A binder for this site on nucleoside diphosphate kinase B faced two kinds of chemistry side by side: a patch of aromatic and aliphatic side chains, and a polar region where acids and bases sit close together. Covering the first sheds water from an oily surface, but covering the second takes water away from charges that then need new partners.

The target sequence was: LSGVQERTLIAVKPDGVQRRLVGQIIQRFEQRGFKLVGLKMVQVSEDLLSQHYGQLRTKPFYPSLLHYMTSGPVVAMVWEGHNVVQTSRSMVGHTNPAEARAGTVRGDFSIHVSRNVVHASDSQEGAQREIQLWFQGKELLNWDCCDQSITCEV

The starting design, a helical minibinder of 66 residues, was: MSPRIKELIRRLAAAADAGDARAFRRIRRELLRTIEREDPSEGDREAAWDLIEAMFFRLREALRRQ

Computed backbone of the complex, before any changes:
């Protein structure tokens, strides 16, 4: 643990994939200096979702949630970096709260998109659990950023 | 999740099934305000957001069937 930086799970849900937001999200994380250590497009199983949502699976609307989350592929990512859990939640959660108060169904989607269609782990403990659930160890890569001041580019 | 949030999600589902985008938008706005006012736990907040998106998916499916 002491040699491994903090990691978080970012998942772009089916509507986010349909709206072609994957590239934008990757770009935002790279611009913040975070390192991508896992990436896959996956058709999520009911078993994965039942573990991810936990007790929610017993609630009346869970079948609708299953229907939505299995309606198309999800893009799952693991990002690494200093304070990435809190920073990623800020990046996703602060897209534009003012539009939620004023918006229309169609007009709000570009503003709600990160928060509504992107999952970000809510704590370091949650991130560890979710990464283990969504990724096998072999799907995560330990690689060294060629730090810009020393080995790659300035 | 509070009884008020559960009721608003139920009403959101009904608007979605009816293909009534105007009602859906109105109810979603009220639901978002209620979530902010009640300030539920992070888990309940995330669940509510996921359900809103699931209900929007149902709305789009209902509109496609028109």
């Amino acid at each position: 643990l002491s040699g491994v930086q903090e990691r978080t799970l970012i998942a772009v849900k089916p509507d986010g994939v349909q709206r072609r937001l994957v590239g934008q999200i990757i770009q935002r994380f790279e611009q913040r200096g975070f390192k991508l250590v896992g990436l896959k497009m996956v058709q999520v199983s009911e078993d994965l979702l039942s573990q991810h949502y936990g007790q929610l699976r017993t609630k009346p609307f869970y079948p609708s949630l299953l229907h939505y989350m299995t309606s198309g592929p999800v893009v799952a990512m693991v990002w690494e970096g200093h304070n990435v859990v809190q920073t990623s939640r800020s990046m996703v959660g602060h897209t534009n709260p003012a539009e939620a108060r004023a918006g229309t169904v169609r007009g709000d989607f570009s503003i709600h998109v990160s928060r509504n269609v992107v999952h970000a782990s809510d704590s370091q403990e949650g991130a560890q659990r979710e990464i283990q659930l969504w990724f096998q160890g072999k799907e995560l890569l330990n690689w060294d950023c060629c730090d810009q001041s020393i080995t790659c580019e300035v | 999740m509070s009884p008020r949030i559960k009721e608003l999600i139920r009403r959101l589902a009904a608007a979605a099934d009816a293909g009534d985008a105007r009602a859906f938008r109105r109810i979603r706005r009220e639901l978002l305000r209620t979530i902010e006012r009640e300030d539920p736990s992070e888990g309940d907040r995330e669940a509510a957001w996921d359900l809103i998106e699931a209900m929007f998916f149902r709305l789009r499916e209902a509109l496609r069937r028109q």

Its third helix made most of the contacts, with help from the first. All structures and binding changes described here were predicted by computer, and none was measured. Each variant was built on the current lead, the best design up to that point, and compared with it.

## Variant 1: Ala13

The first mutation put aspartate in place of Ala13, a helix 1 residue that grazed the target's Phe61. Taken on its own, it appeared to disfavor predicted binding, and was set aside. No reliable bound structure emerged, though a charge beside an aromatic ring may be costly unless it finds a polar partner.

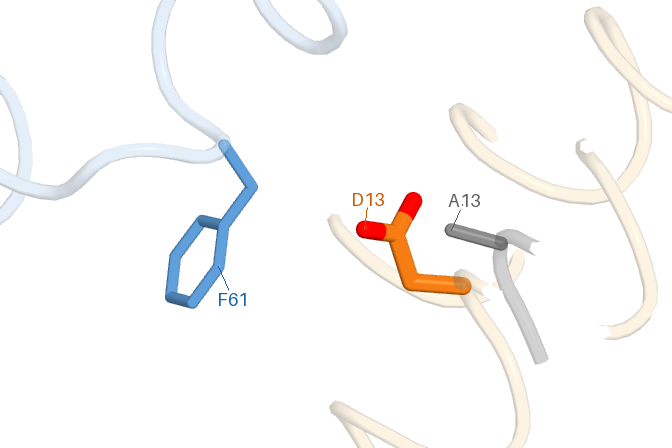
Aspartate in place of Ala13 near target Phe61, with the old side chain gray, the new one orange and target residues blue. Each close-up shows one of several predicted models, with close polar atoms joined by dashes; a bond that most other predictions lack is treated as absent in the text.

## Variant 2: Leu51

Next came arginine in place of Leu51, which rested against the target's Phe61 from helix 3. Were the binder to take on this mutation, the model indicated, it would suffer a large loss of binding. Leucine stayed. The variant could not be placed with confidence, but burying a charge in an oily patch was a plausible cause.

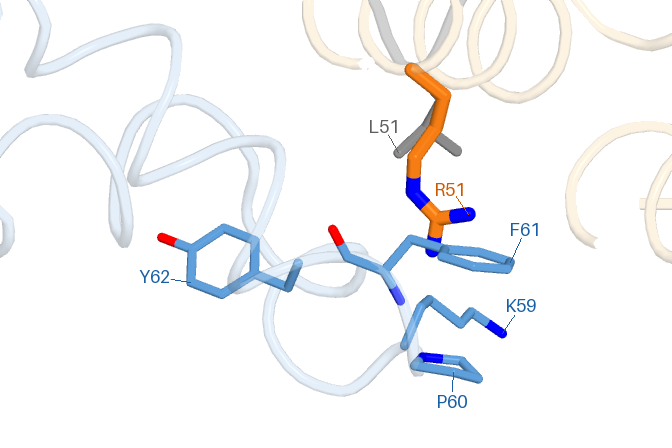
Arginine in place of Leu51, overlaid on the earlier pose, with target Lys59, Pro60, Phe61 and Tyr62.

## Variant 3: Glu46

This variant had isoleucine in place of Glu46, a helix 3 residue hydrogen-bonded to the target's His119. Predicted affinity stood below that of the current lead, which was retained. The new binding geometry was uncertain, although isoleucine could not have supplied the acid's polar interactions.

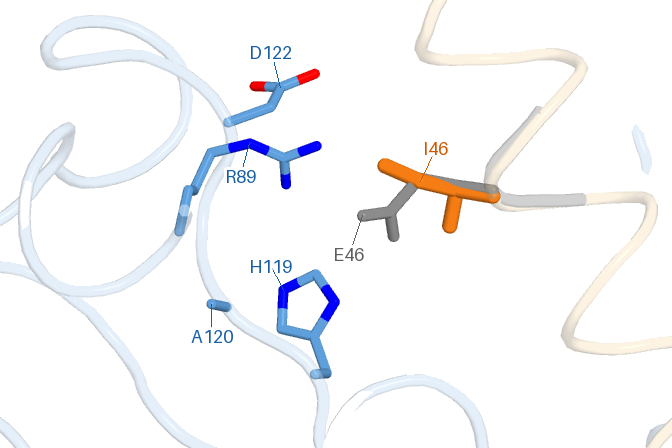
Isoleucine in place of Glu46, overlaid on the earlier pose, with target Arg89, His119, Ala120 and Asp122.

## Variant 4: Phe56

Aspartate went in place of Phe56, which only brushed the target's Asp15 and Arg19 from helix 3. Following this mutation, the modelled complex was far more stable, and the variant became the current lead.

The binder shifted. Its Glu53 gained a salt bridge to target Lys13 and moved away from target Asp15, its Asp50 met target Leu65, and its Glu46 let go of target His119. Asp56 itself lay near the like charge of target Asp15, so the benefit probably came from the overall repositioning.

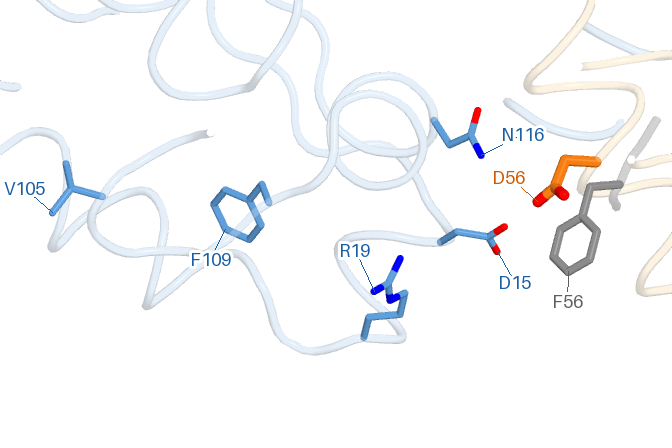
Aspartate in place of Phe56, with target Asp15, Arg19, Val105, Phe109 and Asn116.

## Variant 5: Glu46

Here aspartate stood in place of Glu46, which by now formed a salt bridge with the target's Arg89 and lay near its Asp122. The prediction for this mutation: binding went up, and Asp46 was carried forward. The shorter acid had the same attractive and repulsive neighbors, so the contacts did not explain the gain.

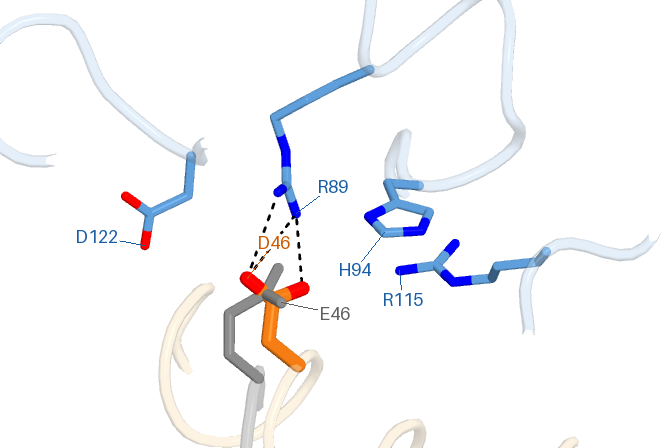
Aspartate in place of Glu46, with target Arg89, His94, Arg115 and Asp122.

## Variant 6: Arg10 and Glu42

This variant combined aspartate in place of Arg10, in helix 1, with asparagine in place of Glu42, in helix 3. The arginine had skimmed target Phe61, and the glutamate had paired with target Arg89. In terms of predicted binding, the pair made the binder inferior to the current lead, and neither was kept.

Asp10 found no lasting contact, while Asn42 leaned on target Asp122. Losing the salt bridge may have hurt, but the two effects could not be separated.

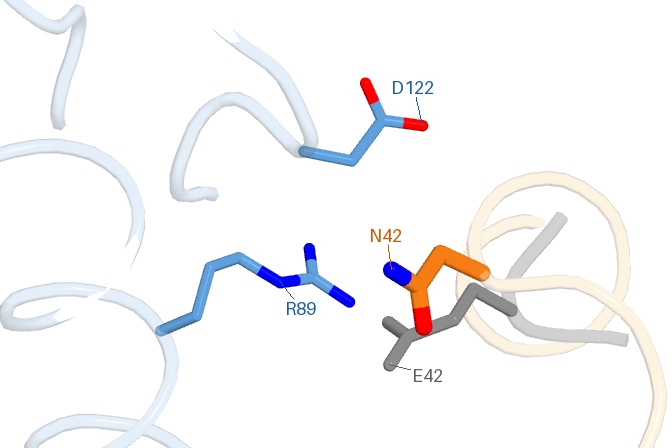
Asparagine in place of Glu42, with target Arg89 and Asp122.

## Variant 7: Phe57

Asparagine was tried in place of Phe57, whose ring on helix 3 nestled against the target's His67, Tyr68 and Ser71. By itself, the mutation appeared to strongly disfavor binding in the model, and it was dropped. No dependable pose resulted. A small amide probably could not cover the surface that the ring had.

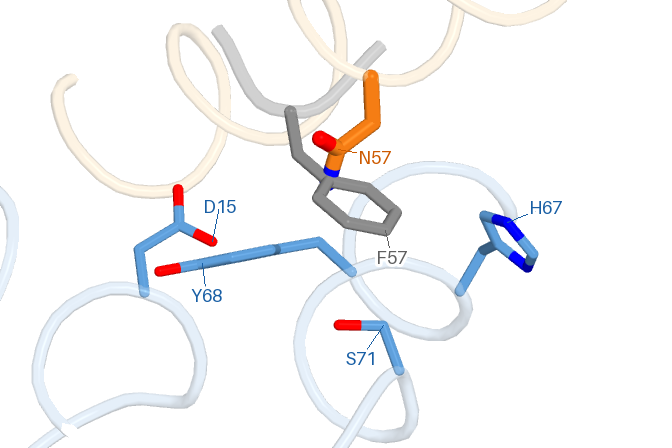
Asparagine in place of Phe57, with target Asp15, His67, Tyr68 and Ser71.

## Variant 8: Phe57 again

Histidine in place of Phe57 offered those same target residues a different ring. Were the binder to adopt it, the expected result would be a loss of binding, so phenylalanine remained.

His57 still lay against target Tyr68 and hydrogen-bonded to target Asp15, but gave up the other packing. Retaining a ring may explain why it cost less than asparagine.

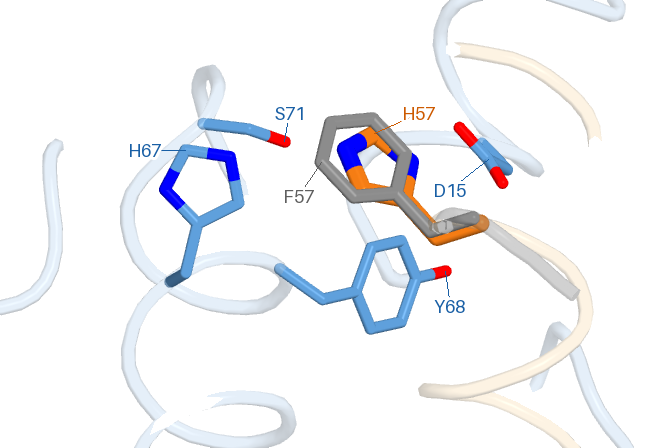
Histidine in place of Phe57, with target Asp15, His67, Tyr68 and Ser71.

## Variant 9: Asp50 and Glu53

Helix 3 received glutamine in place of Asp50 and tyrosine in place of Glu53. Both acids had formed salt bridges with target Lys13. Asp50 also touched the target's Tyr53 and Leu65, and Glu53 its Tyr68 and Asn116. Computed affinity fell far below that of the current lead, and the acids stayed.

The model gave no trustworthy arrangement. Leaving the target's lysine without either partner was a likely cause, though neither mutation was tested alone.

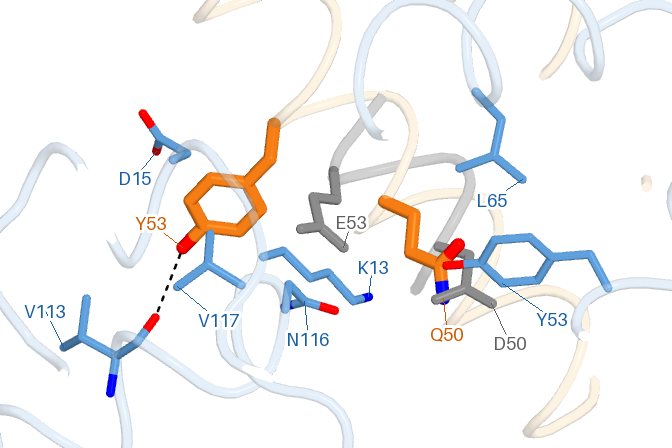
Glutamine in place of Asp50 and tyrosine in place of Glu53, with target residues including Lys13, Asp15, Tyr53 and Leu65.

## Variant 10: Lys6 and Ala13

Helix 1 took glutamate in place of Lys6, which had no stable target contact, and aspartate in place of Ala13, which now rested on target Phe61. After these mutations, the predicted complex was more stable, and both entered the current lead.

The pose moved, with Glu6 forming a salt bridge to target Lys59 and touching target Phe61, and Asp13 hydrogen-bonding to target Ser64. Asp13 alone had been unfavorable in the starting design. Glu6 or the intervening mutations may have helped it reach a polar partner, but the credit belonged to the pair.

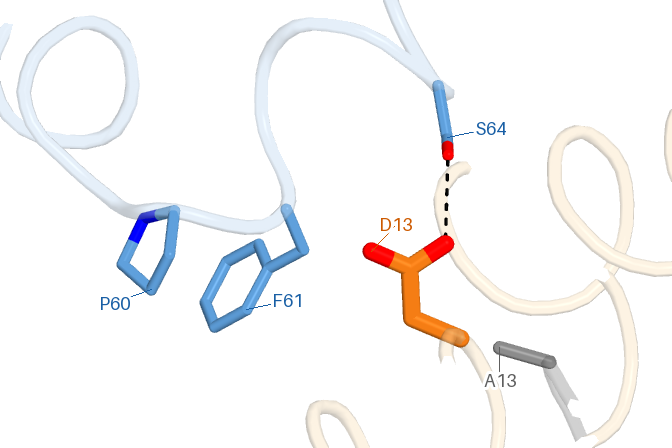
Aspartate in place of Ala13, with target Pro60, Phe61 and Ser64.

## Variant 11: Leu51 and Arg58

This variant put phenylalanine in place of Leu51 and valine in place of Arg58, both in helix 3. The leucine had contacted the target's Phe61 and Leu65, while the arginine hydrogen-bonded to its Ser64 and touched its His67. For binding the target, the pair was predicted to make the binder superior to the current lead, and both were kept.

Phe51 added target Leu56 to the leucine's contacts, and Val58 sat against target Ser64. Fuller coverage of the oily patch may have helped, although neither mutation was isolated.

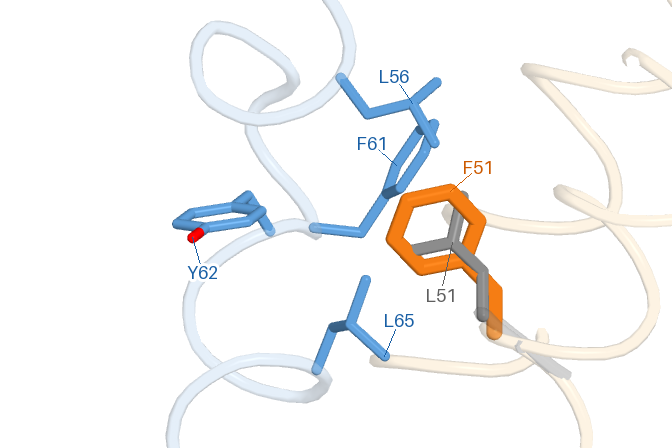
Phenylalanine in place of Leu51, with target Leu56, Phe61, Tyr62 and Leu65.

## Variant 12: Arg10

Glycine went in place of Arg10, which lay against the target's Phe61. Taken alone, the mutation appeared neutral for predicted binding, and the current lead was unchanged.

Gly10 hardly reached the ring, and contacts elsewhere were both gained and lost. Either the arginine contributed little or those adjustments made up for it.

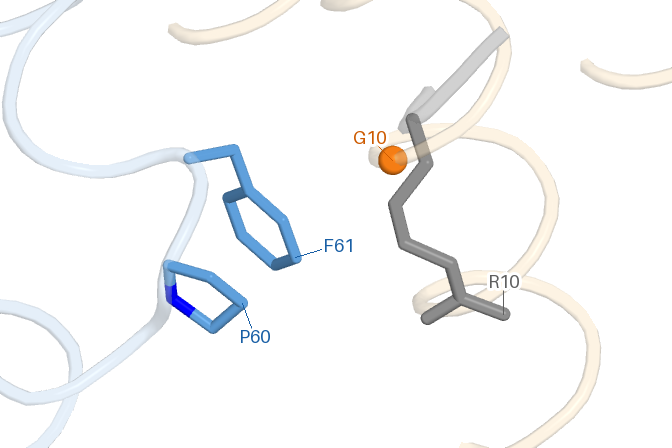
Glycine in place of Arg10, with target Pro60 and Phe61.

## Variant 13: Asp17

The next mutation was leucine in place of Asp17, a helix 1 residue without a persistent target contact. Were the binder to take it on, the modelled result would be improved binding, so this became the current lead.

Leu17 only just reached target Ser64, which explained little. The gain may have been indirect: the binder's Glu6 settled on target Phe61, its Arg28 hydrogen-bonded to target Ser114, and its Gly43 backbone bonded to target Asp122.

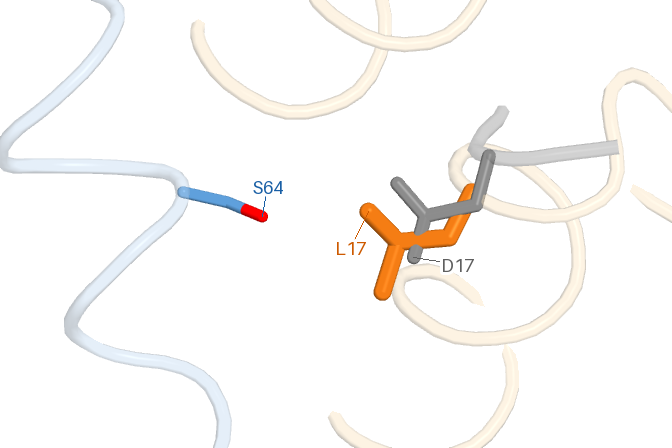
Leucine in place of Asp17, with target Ser64.

## Variant 14: Ala54 and Phe57

Helix 3 carried glutamate in place of Ala54 and lysine in place of Phe57. The alanine had been tucked against the target's Leu65 and Tyr68, and the ring against its His67, Tyr68 and Ser71. Predicted affinity stood far below that of the current lead, and the pair was discarded.

Glu54 hydrogen-bonded to target His67, while Lys57 made a salt bridge to target Asp15 and a hydrogen bond to target Ser71. The binder shifted, however, and helix 1 lost packing against target Phe61. The new polar bonds apparently did not repay the loss of nonpolar fit.

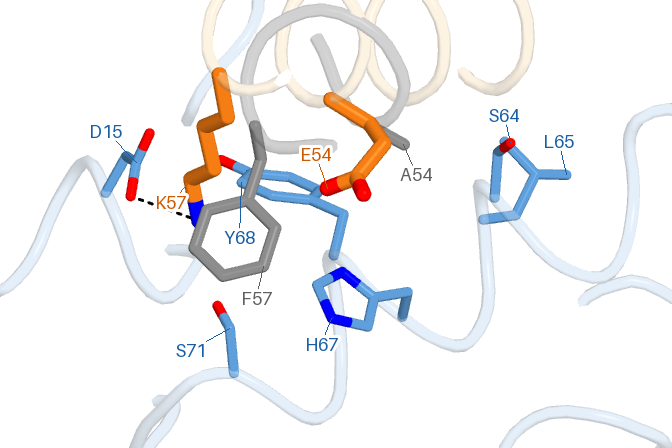
Glutamate in place of Ala54 and lysine in place of Phe57, with target Asp15, Ser64, Leu65, His67, Tyr68 and Ser71.

## Variant 15: Glu6 and Val58

This variant had aspartate in place of Glu6, which contacted the target's Lys59 and Phe61, and isoleucine in place of Val58, which touched its Ser64. Following these mutations, the computed complex was less stable, and neither was retained.

Asp6 preserved the salt bridge and Ile58 additionally reached target His67, so the local contacts did not explain the decline. Losses elsewhere, including the hydrogen bond from binder Asp50 to target Tyr53, may have contributed.

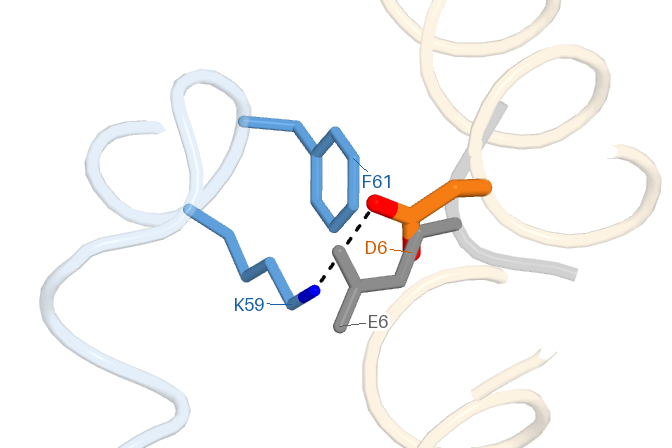
Aspartate in place of Glu6, with target Lys59 and Phe61.

## Variant 16: Glu53 and Arg60

Lysines went in place of Glu53 and Arg60 on helix 3. The glutamate had paired with target Lys13 and hydrogen-bonded to target Tyr68 and the backbone of target Val117. The arginine had paired with target Asp15. The forecast for these mutations: binding went down, so the current lead held.

Lys53 formed its own salt bridge to target Asp15, while Lys60 made no steady contact. That bridge probably could not replace the network the two original residues had supported.

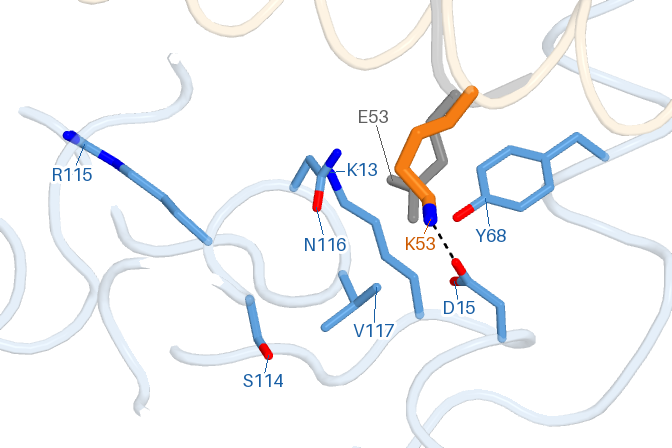
Lysine in place of Glu53, with target residues including Lys13, Asp15, Tyr68 and Asn116.

## Variant 17: Ile52

Threonine was tested in place of Ile52, a helix 3 residue leaning on the target's Ser114. In terms of modelled binding, it left the binder inferior to the current lead, and isoleucine stayed.

Thr52 kept that contact, but the binder's Glu6, Trp49 and Met55 each lost some packing. The larger, more hydrophobic side chain may have helped hold the interface in position.

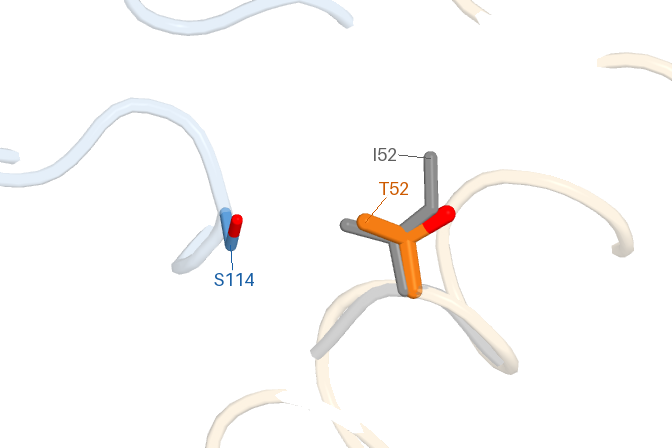
Threonine in place of Ile52, with target Ser114.

## Variant 18: Asp13

Glutamate went in place of Asp13, which touched the target's Phe61 and hydrogen-bonded to its Ser64. On its own, the mutation appeared to disfavor predicted binding, and it was not adopted.

Glu13 made the same contacts, but binder Val58 parted from target Ser64, and binder Trp49 from target Ser114. The extra methylene may have nudged the binder out of its fit.

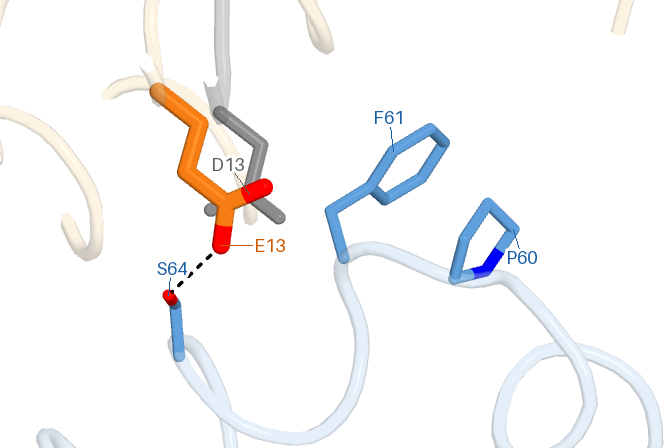
Glutamate in place of Asp13, with target Pro60, Phe61 and Ser64.

## The best design and what the target favored

Variant 13 was the best overall, with a confidently modelled interface and predicted binding far better than the start. It differed from the starting design in carrying Glu6, Asp13, Leu17, Asp46, Phe51, Asp56 and Val58.

Its sequence was: MSPRIEELIRRLDAAALAGDARAFRRIRRELLRTIEREDPSEGDRDAAWDFIEAMDFVLREALRRQ

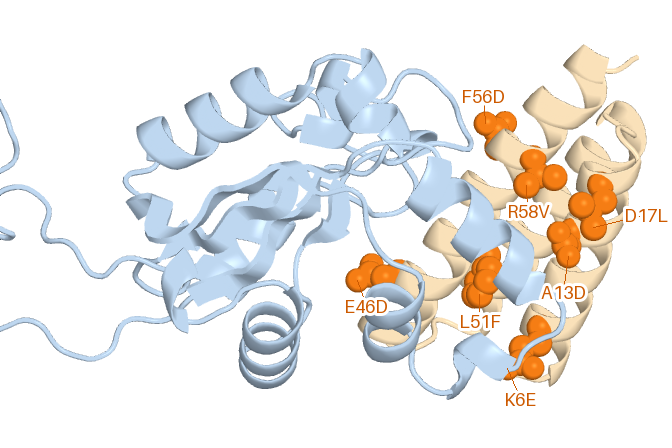
The whole final complex, with the target pale blue, the binder pale orange and side chains that differ from the start as orange spheres.

On the polar side, the predictions favored helix 3 acids facing the target's bases. In the final model, binder Glu42 and Asp46 met target Arg89, binder Asp50 and Glu53 met target Lys13, and binder Asp56 met target Arg115. Binder Arg60 supplied the opposite charge for target Asp15.

On the nonpolar side, they favored binder phenylalanines at 51, against the target's Leu56, Phe61 and Leu65, and at 57, against its His67, Tyr68 and Ser71, with isoleucine at 52, a small alanine at 54 and valine at 58. Helix 1 did best with glutamate at 6 for target Lys59, a short aspartate at 13 once it could reach target Ser64, and leucine at 17. Position 10 tolerated glycine.

The predictions argued against arginine at 51, polar or charged replacements at 57, and combinations that removed the acids facing target Lys13 or Arg89. They generally favored keeping close nonpolar packing over trading it for new hydrogen bonds, and choosing each acid for its length as well as its charge.